Client: The target is the Streptomyces nitroimidazole reductase NimA, or possibly one domain of it: MYRNDGFRELERQECLRLLAKVPVGRIVHTRQALPAVLPVNFCLDADGAVLLRTAATSELVRAIDGTVVALEADEVDAATHSGWSVVVTGSATIVTDPAEHERLVRTGPRSWAPSPRDVFIRIEPELVTGRELVGGRSMYGLDLSS

The starting minibinder is: MRRLLERFRDQARRLSPEELERARDFARRKLSPEQFERLRRKFGRAGFSDDESRRAAAYVAVLFGPLGFRPFL

Structure prediction before any mutation:
């Protein structure tokens, strides 16, 4: 296993495994050619797609559908200086089919602040990249390795 | 990857002149000229015109600015 400055590049399968550990990420998109970022609930569908749930306005729905977006999720332990970050890049589709919407209400990402305007977004994982910070043994050197 | 680059090209085509200027300004602040050229070349190697490649590179700079440019650099 290769380590470079305390970071390890992650393979796709490891990235997907890590994404399954957290319920919240950040969707990154553009609005009028400026970056826009907001937290969203998400999970992975059985076929590997990323499913988001958000209490979004109609403007957000219009802004994302059919565009390329990124979903970032991470988990960092400040005490050990360890963690990981994964970015999924791909096309976003707003779920409009009522049967699929009903399925996702039952089996999709849970909302910690549910709203009658919850929207489900499906992101195809067209590019998946990730890095792991290997803490304790590489950041502080001697103190942590001894 | 080709399909993703084509979608970036298509989205960049839809930028108004004002939006394109904002994207170019953003890219200049966040990328060195060398980094921007590497990004542009990724589109050029996919066969897109120089204009399409520059517009797509500026759009990608905006999308990945908050995340760093690791997916493409």
């Amino acid at each position: 296993m290769y380590r470079n400055d305390g970071f390890r590049e992650l393979e796709r399968q490891e990235c997907l495994r890590l994404l399954a550990k957290v319920p919240v990420g950040r969707i990154v998109h553009t609005r009028q050619a400026l970056p826009a970022v907001l937290p969203v609930n998400f999970c992975l569908d059985a076929d590997g797609a990323v499913l988001l749930r958000t209490a979004a306005t109609s403007e957000l729905v219009r802004a994302i559908d059919g565009t390329v977006v990124a979903l970032e999720a991470d988990e960092v332990d400040a005490a050990t200086h360890s963690g990981w970050s994964v970015v999924v890049t791909g096309s976003a589709t707003i779920v409009t089919d009522p049967a699929e919407h009903e399925r996702l209400v039952r089996t999709g990402p849970r909302s910690w602040a549910p709203s009658p305007r919850d929207v489900f977004i499906r992101i195809e994982p067209e590019l998946v990249t990730g890095r792991e910070l290997v803490g304790g043994r590489s950041m502080y050197g001697l103190d942590l390795s001894s | 990857m080709r399909r993703l680059l084509e979608r970036f090209r298509d989205q960049a085509r839809r930028l108004s002149p004002e939006e394109l200027e904002r994207a170019r300004d953003f890219a200049r602040r966040k990328l060195s000229p060398e980094q921007f050229e590497r990004l542009r070349r990724k589109f050029g190697r996919a066969g897109f015109s120089d204009d399409e490649s520059r517009r797509a590179a500026a759009y990608v700079a905006v999308l990945f600015g908050p995340l760093g440019f690791r997916p493409f650099l």

Consultant: All structures and binding effects here are computed rather than measured, and may be mistaken.

Client: Does asparagine in place of the binder's Leu63 do anything to binding?

Consultant: Yes, it is predicted to weaken it greatly. Leu63, on the fourth helix, rests against the target's strand residues Val28, His29 and Thr30. With asparagine, no reliable complex emerges, probably because a polar amide is costly to bury there. The starting design remains the reference, meaning the best so far.

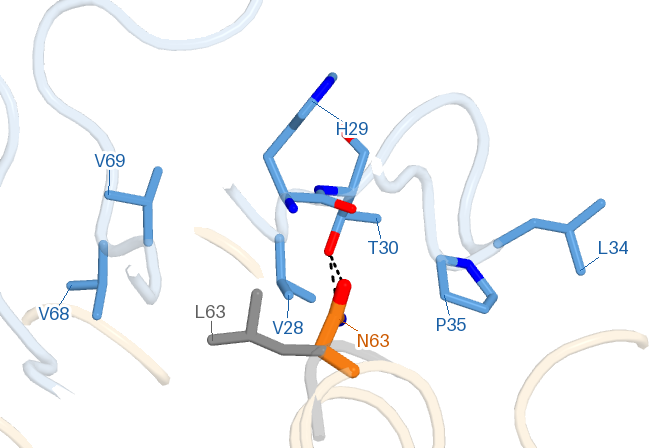
Asparagine (orange) in place of Leu63 (gray), with target residues in blue, including Val28, His29 and Thr30. The close-ups each come from a single predicted structure, whose polar contacts are dashed; the text counts only contacts that most of the models share.

Client: Characterise the effect of methionine in place of Gln35 together with glutamine in place of Leu67.

Consultant: Very unfavourable: predicted binding suffers badly. Gln35, on the binder's third helix, has no lasting target contact, while Leu67, in its final loop, touches the target's Val28, Glu72 and Val87. The candidate finds no dependable placement. Losing the leucine is the likelier cause, but this pair cannot establish that.

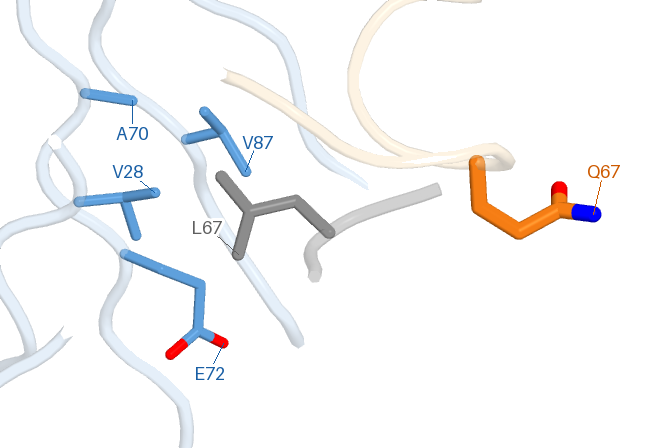
Glutamine in place of Leu67, overlaid on the reference pose, near the target's Val28, Glu72 and Val87.

Client: With aspartate in place of Phe8, would the binder lose grip?

Consultant: Yes, its modelled grip would loosen sharply. Phe8, on the first helix, covers the target's Val68, and with aspartate the binding position becomes uncertain. A short, charged side chain is presumably poor cover for a greasy valine.

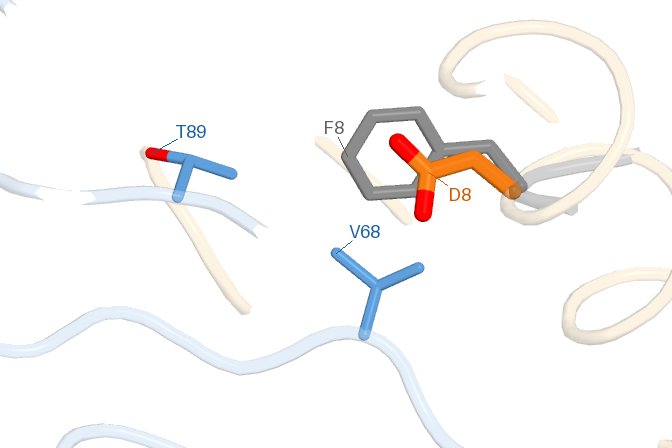
Aspartate in place of Phe8, overlaid on the reference pose, near the target's Val68 and Thr89.

Client: How does alanine in place of Leu63 stack up against the reference?

Consultant: Behind it in predicted binding, though less drastically than asparagine. Again there is no trustworthy complex. Alanine is nonpolar but probably too short to reach across the target's Val28, His29 and Thr30, suggesting that size matters here alongside chemistry.

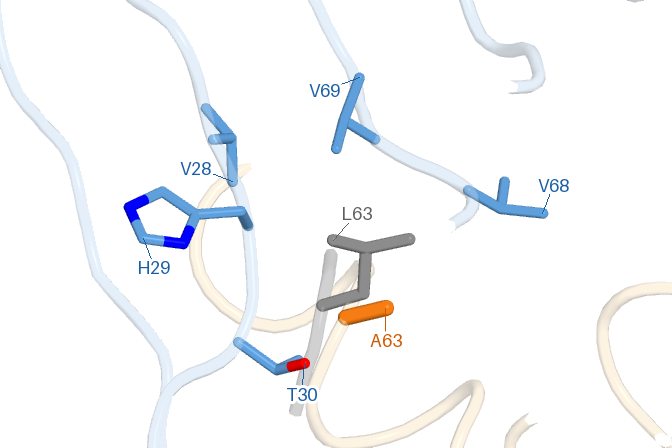
Alanine in place of Leu63, beside the target's Val28, His29 and Thr30.

Client: Is glutamine in place of Leu67, on its own, likely to make the binder stickier?

Consultant: No, the prediction is far less sticky. This substitution alone is enough to lose a well-defined complex, without any change at the binder's Gln35. The target's Val28 and Val87 offer an amide no side-chain hydrogen bonds, which may explain it. The starting design is still the reference.

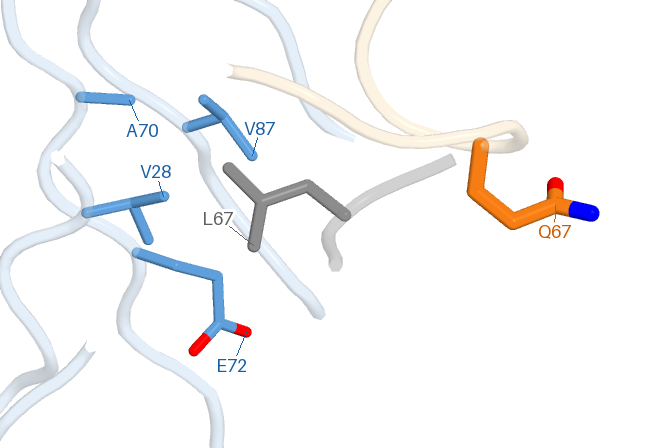
Glutamine in place of Leu67, superimposed on the reference pose, with the target's Val28, Ala70, Glu72 and Val87.

Client: Does aspartate in place of Pro71 do anything to binding?

Consultant: Yes, it is predicted to strengthen it. Pro71, in the final loop, only grazes the target's Leu127 and Thr129. Aspartate settles against Thr129 and forms a hydrogen bond with it, something a proline side chain cannot do. That plausibly outweighs bringing a negative charge near the target's Glu9. This candidate becomes the reference.

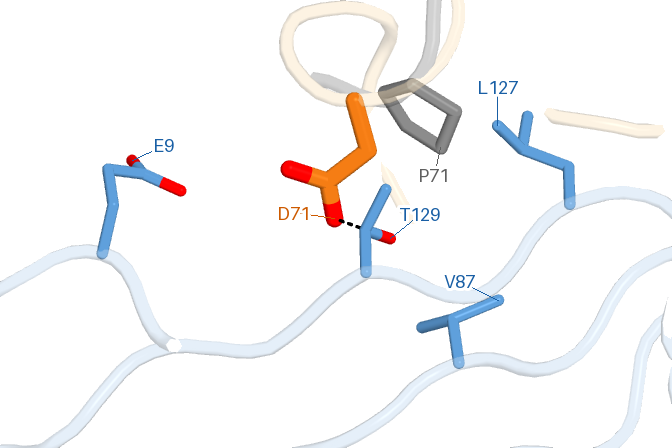
Aspartate in place of Pro71, with the target's Glu9, Leu127 and Thr129.

Client: What is the effect of methionine in place of Glu19?

Consultant: Neutral: computed binding is about the same. Both side chains lie against the target's loop residues Gln32 and Ala33 from the second helix, so the charge seems dispensable. Elsewhere, the binder's Leu4 gains contact with the target's Leu127, and its Arg22 with Ala33, to no clear benefit. Glu19 stays.

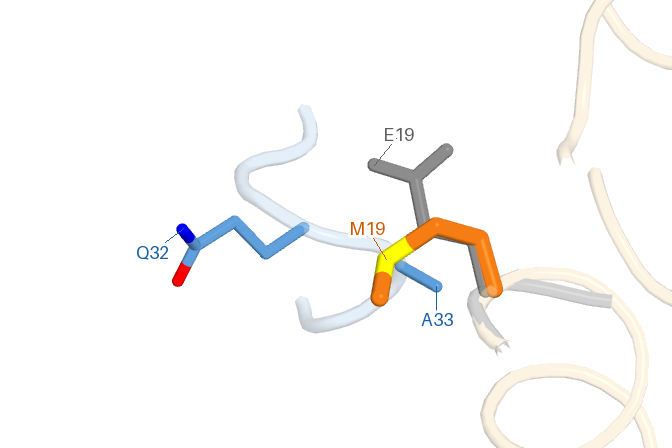
Methionine in place of Glu19, beside the target's Gln32 and Ala33.

Client: Would leucine in place of Phe26 cost the binder its grip?

Consultant: Yes, its predicted grip would be much looser. Phe26, on the second helix, lies against the target's Pro35, and with leucine the binder has no convincing position. Aromatic rings stack well on proline, so a smaller, branched side chain may be an inadequate partner despite being hydrophobic.

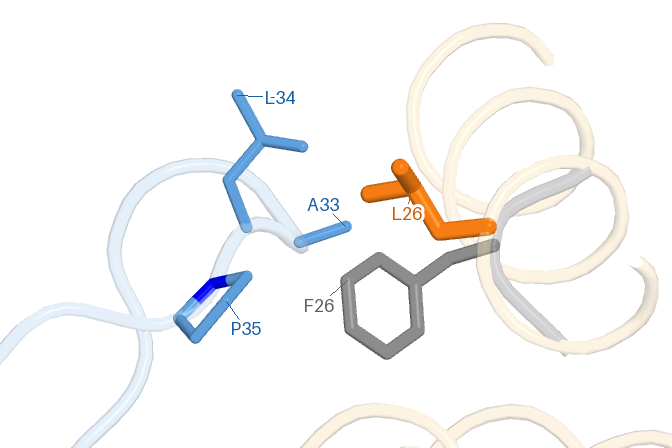
Leucine in place of Phe26, overlaid on the reference pose, near the target's Ala33, Leu34 and Pro35.

Client: How does threonine in place of Phe64 compare with the reference?

Consultant: Roughly level in predicted binding. Phe64, on the fourth helix, touches the target's Thr89, while threonine makes no consistent contact. Meanwhile, the binder's Arg70 gains hydrogen bonds to the side chain and backbone of the target's Ser85. Either the ring contributes little or those gains offset its loss. The reference keeps Phe64.

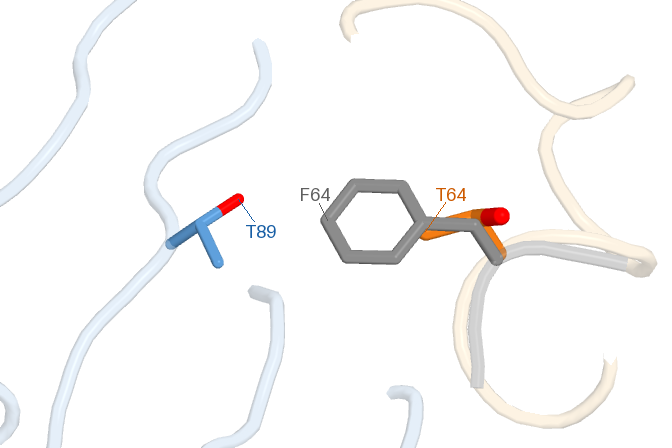
Threonine in place of Phe64, with the target's Thr89.

Client: Is arginine in place of Tyr59 likely to make it stickier?

Consultant: No, it is expected to be far less sticky. Tyr59, on the fourth helix, leans on the target's Thr30 and hydrogen-bonds to it. Arginine can also form hydrogen bonds, yet yields no reliable complex. Its positive charge may be hard to accommodate against this uncharged spot.

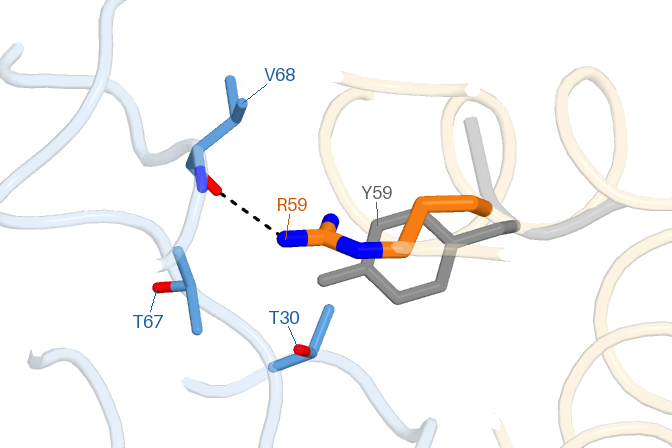
Arginine in place of Tyr59, near the target's Thr30, Thr67 and Val68.

Client: Does phenylalanine in place of Leu4 change binding at all?

Consultant: Yes, it weakens it in the prediction. In the reference, Leu4 on the first helix meets the target's Val68 and Thr89. The ring keeps Thr89 and reaches Glu126 and Leu127, but leaves Val68. Covering that valine may be worth more than the new contacts, so Leu4 stays.

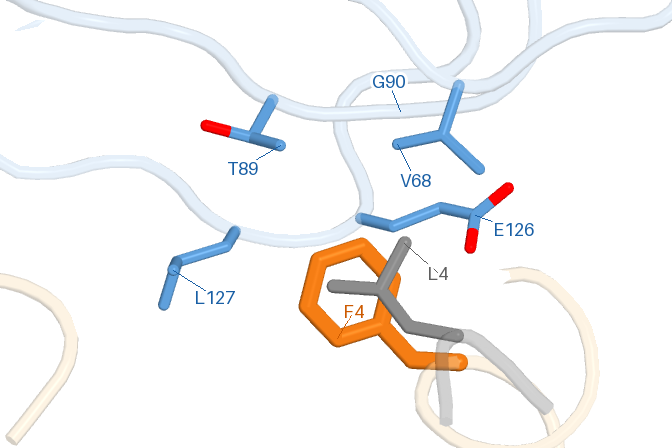
Phenylalanine in place of Leu4, among the target's Val68, Thr89, Glu126 and Leu127.

Client: Characterise the effect of phenylalanine in place of Leu67.

Consultant: Unfavourable: modelled binding suffers. The ring retains the target's Val28, Glu72 and Val87 and adds Ala70, while the binder's Leu4 picks up the target's Leu127 and its Arg22 picks up Leu34. These contacts don't explain the decline. Taken with the glutamine result, it suggests that the site prefers leucine's shape as well as its greasiness.

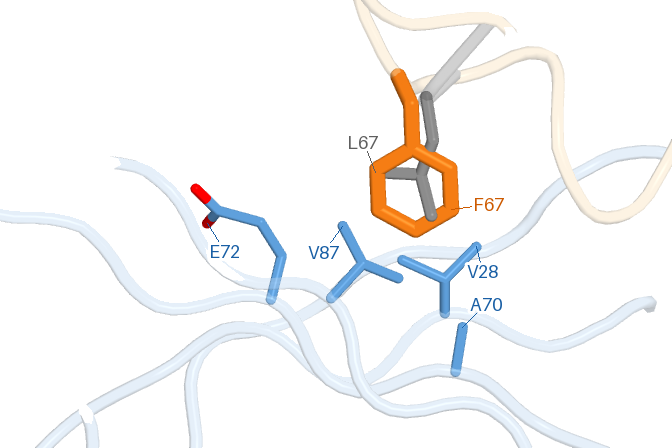
Phenylalanine in place of Leu67, among the target's Val28, Ala70, Glu72 and Val87.

Client: With tyrosine in place of Leu63, would the grip loosen?

Consultant: Yes, severely, according to the prediction. Leucine's fit against the target's Val28, His29 and Thr30 gives way to an uncertain placement. Tyrosine is probably too bulky, and its hydroxyl may lack a partner. Polar, smaller and larger replacements all fall behind, which points to a snug hydrophobic site.

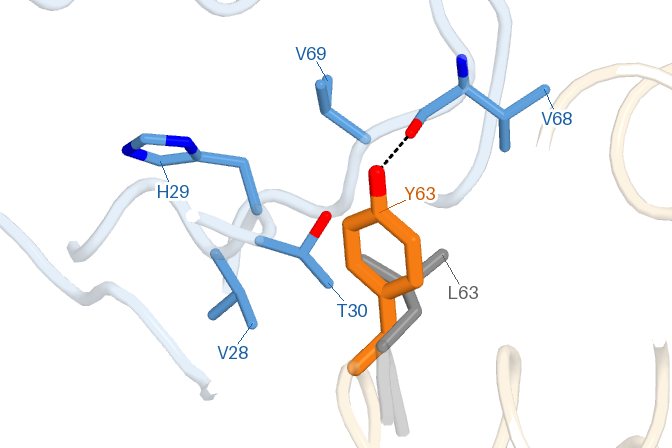
Tyrosine in place of Leu63, near the target's Val28, His29, Thr30 and Val68.

Client: How does leucine in place of Glu19, plus lysine in place of Tyr59, stack up?

Consultant: Far behind the reference in predicted binding. The original residues meet the target's Gln32 and Ala33, and its Thr30, respectively, but this candidate has no dependable bound arrangement. Lysine is the stronger suspect, since arginine at that position fares badly and methionine is tolerated at position 19. Still, neither substitution is isolated, and neither is kept.

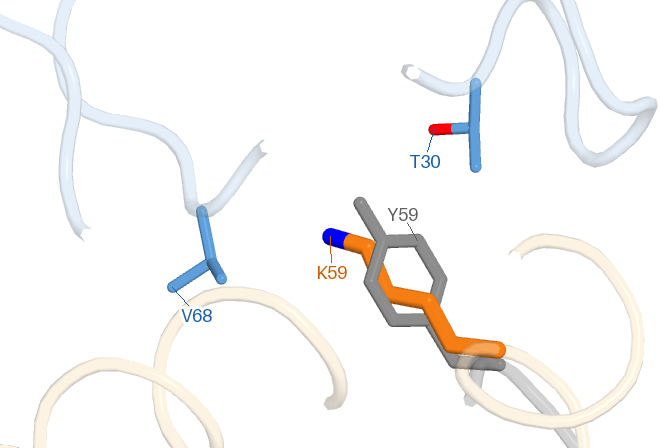
Lysine in place of Tyr59, overlaid on the reference pose, near the target's Thr30 and Val68.

Client: Is leucine in place of Tyr59, with glutamate in place of Arg70, likely to be stickier?

Consultant: Yes, the prediction is stickier. Leucine stays against the target's Thr30 without tyrosine's hydrogen bond. Arg70, in the final loop, sits close to the target's Arg131, so replacing it presumably relieves repulsion, although glutamate makes no stable contact itself.

Elsewhere, the binder's Gln11 gains a hydrogen bond to the target's Thr30, its Arg14 gains one to the Gly66 backbone, and its Leu4 reaches Leu127. Its Arg7 loses touch with the target's Val68, and its Leu67 with Val87. The credit cannot be divided between the substitutions, and both join Asp71 in the new reference.

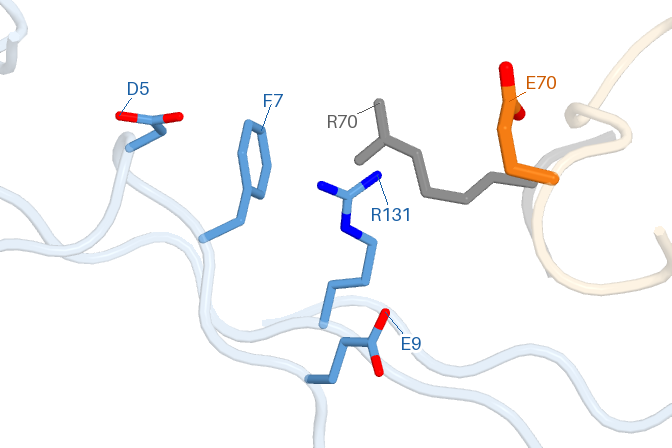
Glutamate in place of Arg70, with the target's Asp5, Phe7, Glu9 and Arg131.

Client: Does tyrosine in place of Phe64 do anything to binding?

Consultant: Yes, it strengthens predicted binding. The ring still rests on the target's Thr89, and the added hydroxyl hydrogen-bonds to it. The earlier threonine also carries a hydroxyl but makes no lasting contact, so tyrosine's reach probably matters. This candidate becomes the reference.

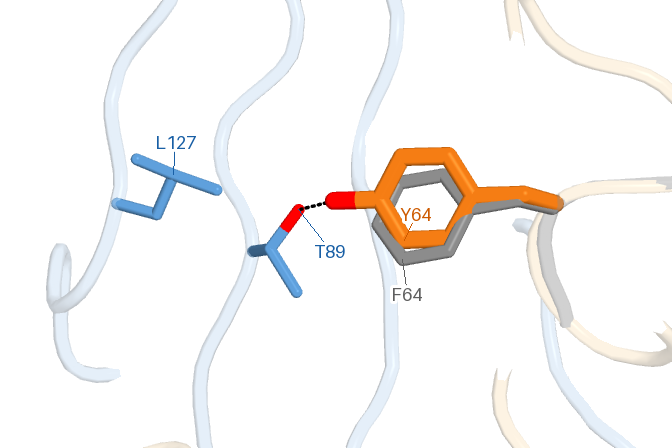
Tyrosine in place of Phe64, with the target's Thr89 and Leu127.

Client: Which design is best overall?

Consultant: This last one, which carries Leu59, Tyr64, Glu70 and Asp71. It is predicted to bind far better than the starting design, with a confidently modelled interface. Its sequence is: MRRLLERFRDQARRLSPEELERARDFARRKLSPEQFERLRRKFGRAGFSDDESRRAAALVAVLYGPLGFEDFL

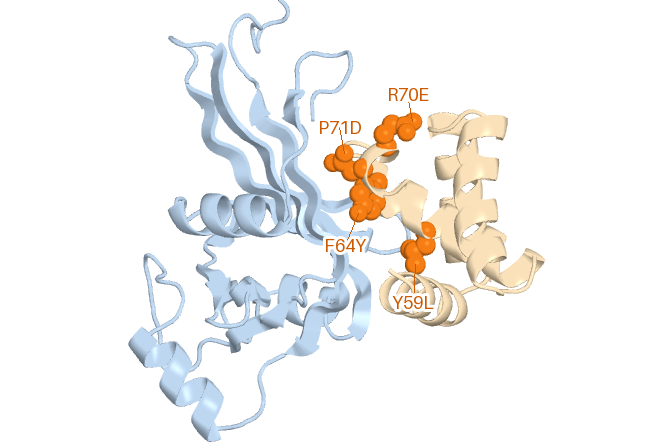
The final complex, with the target pale blue, the binder pale orange and the side chains that differ from the start as orange spheres.

Client: What does this target want from a binder?

Consultant: The predictions favor well-fitted hydrophobic side chains over its strands. On the binder, that means Leu63 against the target's Val28, His29 and Thr30, Leu67 against Val28, Phe8 and Leu4 over Val68, and an aromatic Phe26 against Pro35.

Around that core, they favor hydrogen bonds to the target's threonines, from the binder's Tyr64 to Thr89 and its Asp71 to Thr129. An uncharged residue at binder position 59 and removal of the positive charge facing the target's Arg131 also appear suitable, though those final choices are supported only as a pair. Binder position 19 accepts glutamate or methionine.

They disfavor polar or charged replacements in the core, positive charge at binder position 59, shrinking Leu63 or Phe26, and aromatic rings in place of the binder's Leu4, Leu63 or Leu67, even where a ring touches more of the target.